# Redesigning a minibinder against a polyketide cyclase

Our target was a polyketide cyclase from Phenylobacterium sp.

Target sequence: MPRRWSPPPMLTPTEQPGAGPSAEVSTTAAASLAQVWAVFVPIDLAQVFPRGSGPIPAVVGTSDQTGPWDVVGSARRVRLADGTSVREAILASAPCDGAPPSGGRARFAYRVDGFTGPLAALTTAAFGEWTFVETAPDRTEITWRYAFTPRSALMAAPLSALIALFWRTYMRRGIENVRRLAEAG

Starting binder: QLTEDEFRAIMMIATAVLPALANGYKFGADDDDDDEDDEEDEAEADRALGRFMAYLGFVYREYVRNQ

The predicted pose of the binder on its target:
Amino acid sequence: MPRRWSPPPMLTPTEQPGAGPSAEVSTTAAASLAQVWAVFVPIDLAQVFPRGSGPIPAVVGTSDQTGPWDVVGSARRVRLADGTSVREAILASAPCDGAPPSGGRARFAYRVDGFTGPLAALTTAAFGEWTFVETAPDRTEITWRYAFTPRSALMAAPLSALIALFWRTYMRRGIENVRRLAEAG
Amino acid sequence: QLTEDEFRAIMMIATAVLPALANGYKFGADDDDDDEDDEEDEAEADRALGRFMAYLGFVYREYVRNQ
């Protein structure tokens, strides 16, 4: 059984992908893995998330980036349209940090925390995972998974509602924007 | 027992959900009608909505009890 992604910091039982409130979306890009990856790493998140979904705001930019965005341990703050922000930190990148992917597969995993908005009361962290599988020379399957670690069992219900009613739509729009940008570039 | 910040966060979700329901909005249906994956997303959204509405009833009773 392949092991789920695992961040360098400690995992708790409630932080397992698929164990708590989570969603997954996928798409297929008419582009090679190299083309998709070259677009994905430097991508402007404001182009990926230009619109909100219910209570979830659009992204307006990023700041405070501590390192290259393809190296494990690099972190940044994501600025949202409502004036709140979150922190992202890279947990896994490609097969190797700083190297372009090869062999038809790539992975990018990250932790989200440092919530300044109302999600701070519901969750301790979120975990995102992008996987890329080149199925033909100009065809790449992109899958994005996202899971919240609830602060308590009581907070799992509102997080599940947020995901099912608003977050999945936000994810679908975002992954389709990534596909479109990768195909254009 | 819910903290004030927890209650506010839950109510933020509720204030996005309840007016849309009053107007007959169906969650999980996408913004365009061409998405062939919508049927399962709509079903999951309906189930999640039902659970959330029951949860709100519980939270409301807890809030009232602690006034």

Every structure and outcome here was computed rather than measured.

## Candidate 1

We began with binder changes L2W, A9M and Y55M. Loop residue L2 grazed target L154 and M155, while A9, in helix 1, touched P118 and L122. In helix 2, Y55 lay against target L154, A157 and P158 and hydrogen-bonded to the L154 backbone.

These changes made predicted binding far worse. No reliable binding arrangement emerged, so contacts could not tell us why.

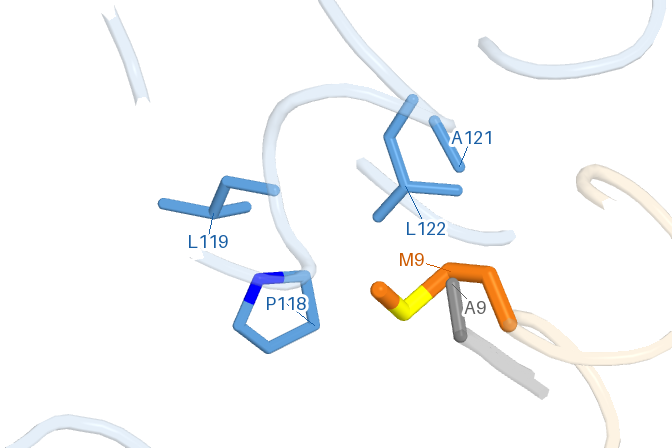
A9M near target P118 and L122, with the old side chain gray, the new one orange and target residues blue. Only one of the repeated predictions is pictured each time, with dashes for its possible hydrogen bonds; the text follows the consensus of the predictions, so the two can differ.

## Candidate 2

Back on the starting binder came I13W and D41W. I13, in helix 1, touched target P158 and L162; D41, in helix 2, touched R168 and formed a salt bridge with R172.

For predicted binding, the pair was highly detrimental. W13 met target P55, L122 and L162, and W41 met V25, R168 and R172, but the binder shifted, losing contacts at A9 and I10. Bulky rings may have displaced existing packing.

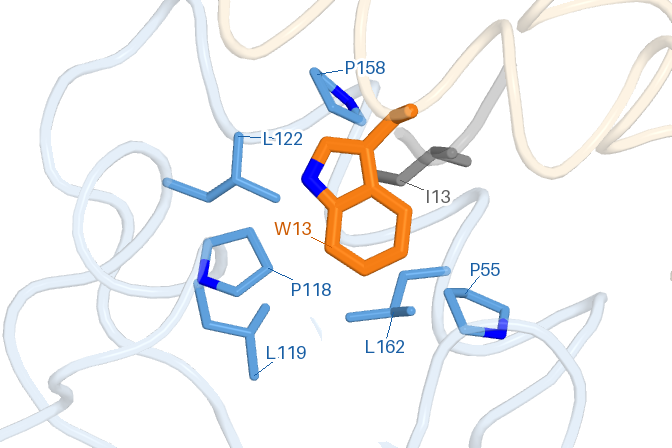
I13W among target P55, L122, P158 and L162.

## Candidate 3

Next came M12I and Y55V. M12, in helix 1, touched target P55 and P118, while Y55 covered the L154 patch.

This probably left the binder holding less tightly. I12 kept only target P118, and V55 merely brushed A157 and P158, suggesting that these shorter side chains lacked reach.

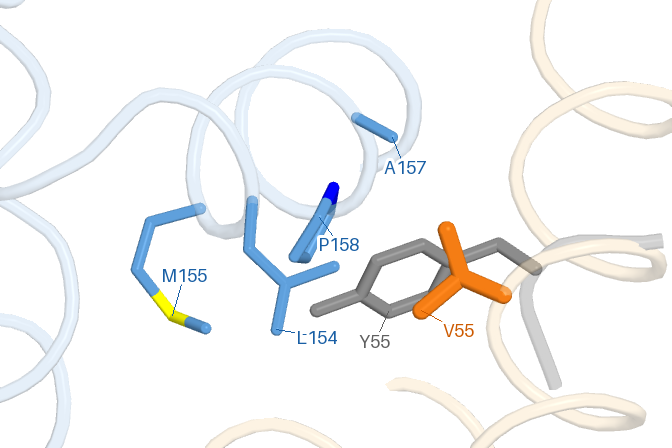
Y55V beside target L154, A157 and P158.

## Candidate 4

E6F and A16L both altered helix 1, where E6 touched target M155 and A16 sat against P55 and F166.

The computed verdict was a severely impaired binder, with no dependable placement. Leucine may have overfilled an alanine-sized space, though E6F could also have been responsible.

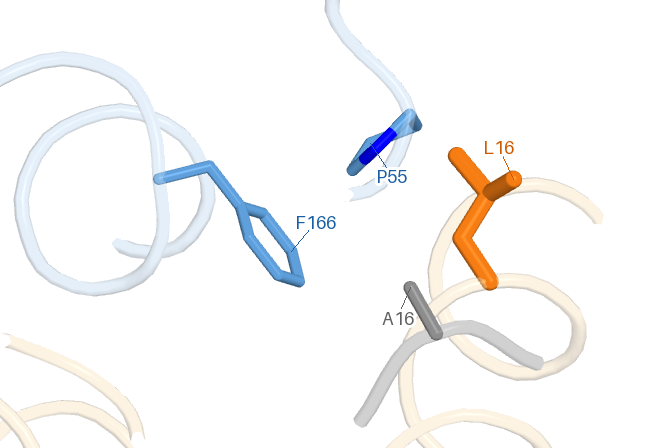
A16L beside target P55 and F166.

## Candidate 5

Y55L replaced the ring on the target's L154 patch, and F58G removed a helix 2 side chain with no lasting target contact.

The pair was predicted to weaken binding. The binder moved, and L55 retained only target P158. Leucine perhaps covered the patch poorly, and glycine may have loosened the helix.

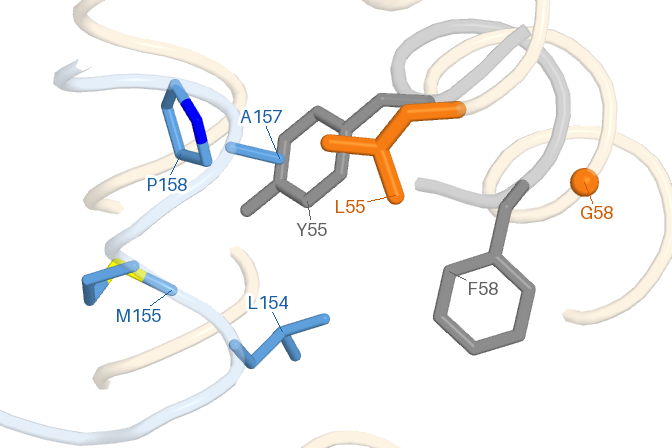
Y55L and F58G with target L154, A157 and P158.

## Candidate 6

Then came E6Q and A20L in helix 1. E6 rested on target M155; A20 had no consistent partner.

Together they made the binder bind better in the prediction, and this became the working design. The binder shifted, with L20 reaching target F166. Q6 kept M155, added A121 and hydrogen-bonded to its backbone. Glutamine can donate a hydrogen bond where charged glutamate cannot, and leucine can bury more nonpolar surface, so either might have helped.

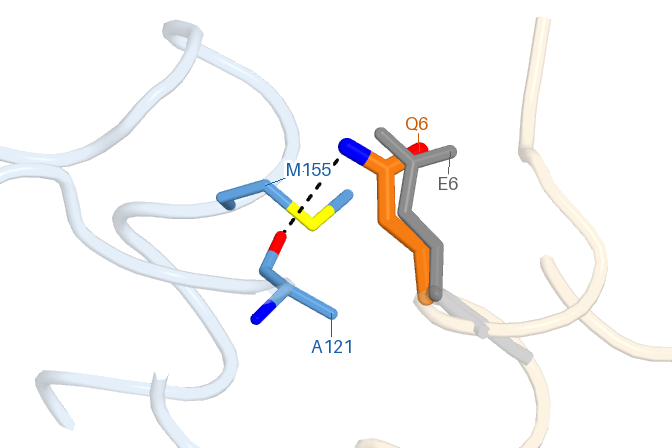
E6Q beside target A121 and M155.

## Candidate 7

That design received V17A and Y55F. V17, in helix 1, touched target F166, and Y55 still hydrogen-bonded to L154.

For predicted binding, the pair was about neutral, and it was not kept. A17 only grazed target L165 and F166, and binder F52 lost P158. F55 gave up the hydrogen bond but kept L154, A157 and P158, hinting that the ring mattered more than the hydroxyl.

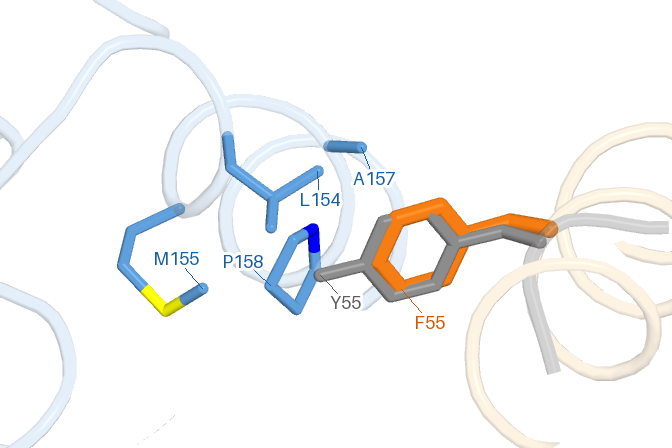
Y55F against target L154, A157 and P158.

## Candidate 8

D30T changed a loop residue that brushed target R172, while Y55K put a flexible, charged chain at the L154 patch.

The binder was expected to hold less tightly. T30 had no stable partner, K55 touched only target A157, and binder F52 lost P158. Lysine seemed a poor cover for this nonpolar surface.

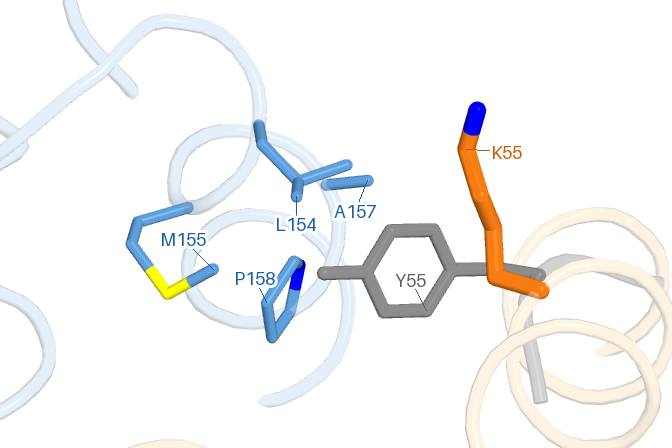
Y55K near target L154, A157 and P158.

## Candidate 9

V17A and Y55F returned, at the contacts with target F166 and the L154 patch, joined by D37E at an unengaged helix 2 position.

The computed verdict was a roughly equivalent binder, and the working design stood. A17 and F55 behaved as before. E37 formed a salt bridge with target R172 while binder D41 lost its own, plausibly an even trade.

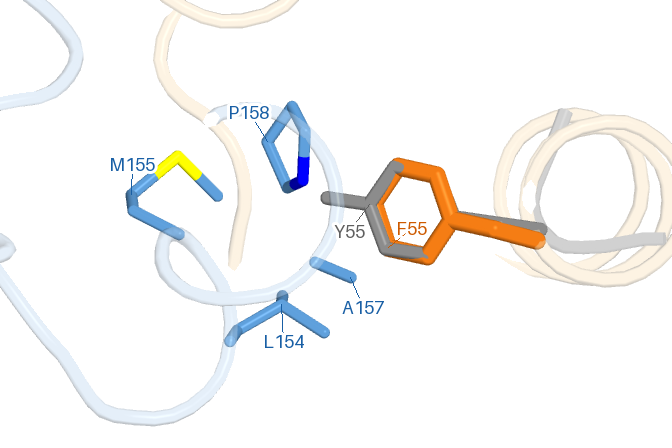
Y55F with target L154, M155, A157 and P158.

## Candidate 10

Here we had I13L, F27P and Y55F. I13 touched target P158 and L162, loop residue F27 touched L165 and F166, and Y55 occupied its usual patch.

Binding was predicted to stay about the same, so none was retained. L13 added target F166 and F55 preserved the ring's packing, but P27 only skimmed T169 and binder M12 lost P55. Gains and losses may have cancelled.

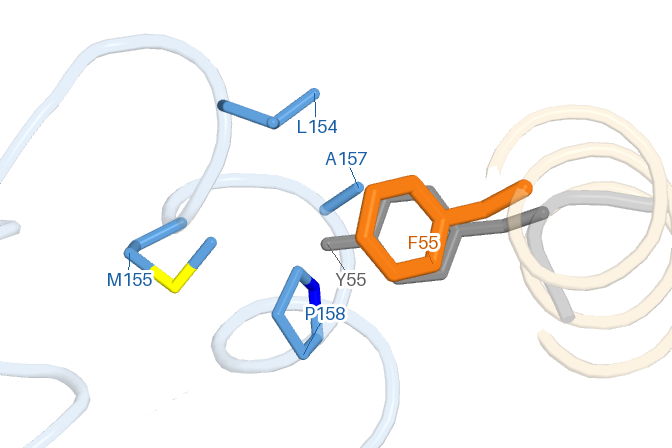
Y55F alongside target L154, A157 and P158.

## Candidate 11

I10V, A29K and D41N followed. I10, in helix 1, touched target M155 and P158, loop residue A29 had no regular partner, and D41 paired with R172.

They made little difference to modelled binding and were set aside. V10 kept only target P158, K29 remained unengaged, and N41 grazed R168. The salt bridge appeared dispensable.

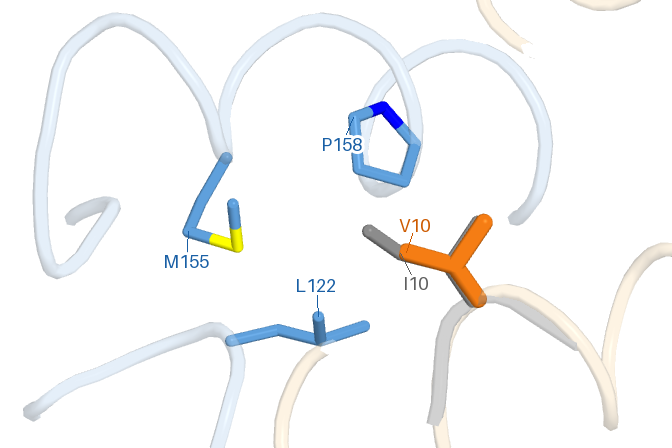
I10V near target L122, M155 and P158.

## Candidate 12

Next were F27I, A45Y and Y55M. F27 lay against target L165 and F166, A45 in helix 2 brushed A164 and L165, and Y55 covered the L154 patch.

As far as predicted binding went, this was strongly detrimental. Y45 met target L165 and binder E44 paired with R168, but I27 disengaged and M55 lost L154. Losing both original rings perhaps outweighed the additions.

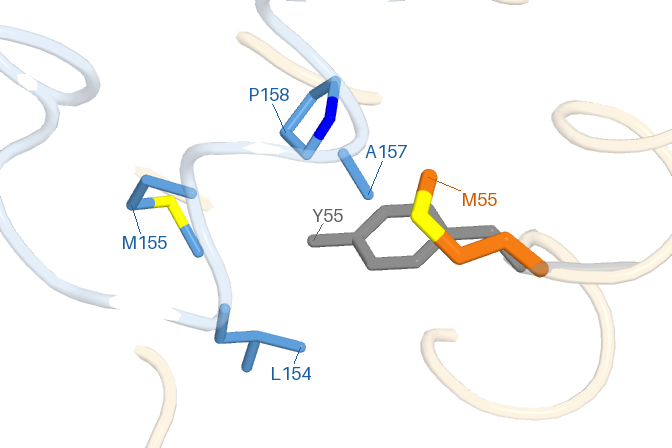
Y55M beside target L154, A157 and P158.

## Candidate 13

Q1S and N66P changed loop residues at the binder's ends, neither in sustained target contact. With them came I13L, where isoleucine touched target P158 and L162.

These probably left the binder holding more tightly, and all entered the working design. L13 added target F166, S1 grazed L154, and P66 stayed free. Binder Y63 also met L154, although M12 lost P55 and D41 its bridge to R172. Extra nonpolar packing may have helped, but I13L had also appeared in a neutral candidate, so we could not credit it alone.

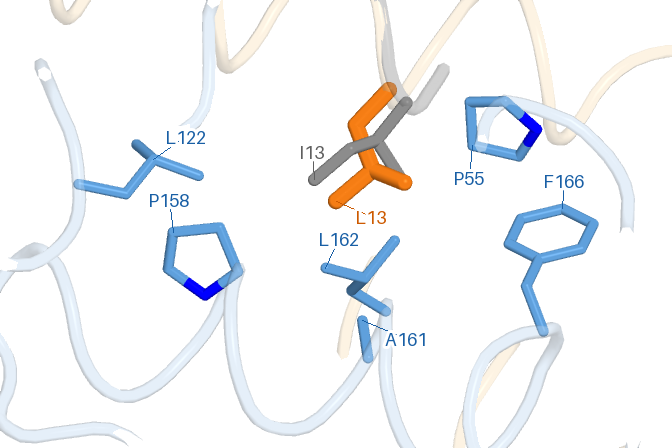
I13L among target P158, L162 and F166.

## Candidate 14

That design received A16I, D30Q and L49K. A16 sat against target P55 and F166, D30 now brushed R51, and L49, in helix 2, touched L165.

The predicted verdict was a greatly impaired binder that could not be placed reliably. Crowding at position 16 or charge at nonpolar position 49 were plausible causes, but there were no contacts to check.

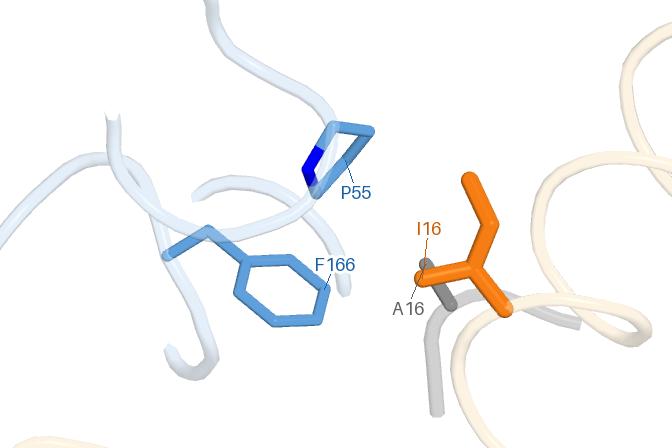
A16I near target P55 and F166.

## Candidate 15

D5M and Q6D altered neighbours in helix 1. D5 grazed target A121, while Q6 touched A121 and M155 and hydrogen-bonded to the A121 backbone.

The pair was predicted to weaken binding sharply. M5 met target A121 and R151, but D6 kept only M155. Elsewhere, binder A9 traded P118 for A121, M12 gained L122 and D31 paired with R51, while I10 lost P158 and L20 lost L165. Aspartate's shorter reach and missing donor may have unsettled the helix, though the changes were not separated.

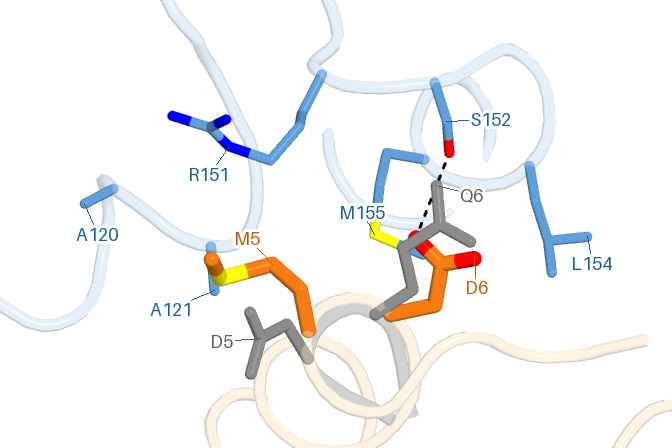
Q6D and D5M near target A121, R151 and M155, with the old binder laid onto the new pose.

## What the predictions favored

Candidate 13 was best overall. Carrying Q1S, E6Q, I13L, A20L and N66P, it was predicted to bind far better than the start.

Final binder: SLTEDQFRAIMMLATAVLPLLANGYKFGADDDDDDEDDEEDEAEADRALGRFMAYLGFVYREYVRPQ

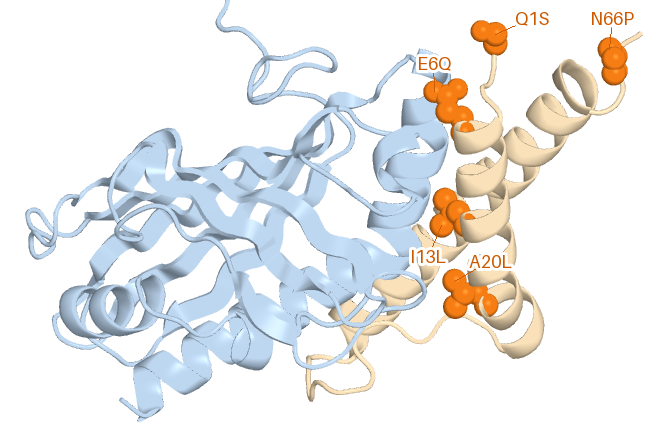
The final complex, with the target pale blue, the binder pale orange and side chains differing from the start as orange spheres.

So what did this target want? The predictions favored a largely nonpolar face across both helices. In helix 1, binder A9 and M12 covered target P118, I10 covered M155 and P158, and L13, A16, V17 and L20 gathered around F166. Q6 supplied an uncharged amide for the A121 backbone. In helix 2, L49 met target L165, F52 met P158 and A161, and Y55, F58 and Y63 surrounded L154.

Because changes always came in groups, the lessons were inferences. The most consistent was to keep an aromatic ring, tyrosine or phenylalanine, at binder position 55. The predictions also favored a small residue at 16, a medium aliphatic one at 13 and a nonpolar one at 49. They argued against tryptophan at 13, acids at 6, and giving up nonpolar packing for extra salt bridges.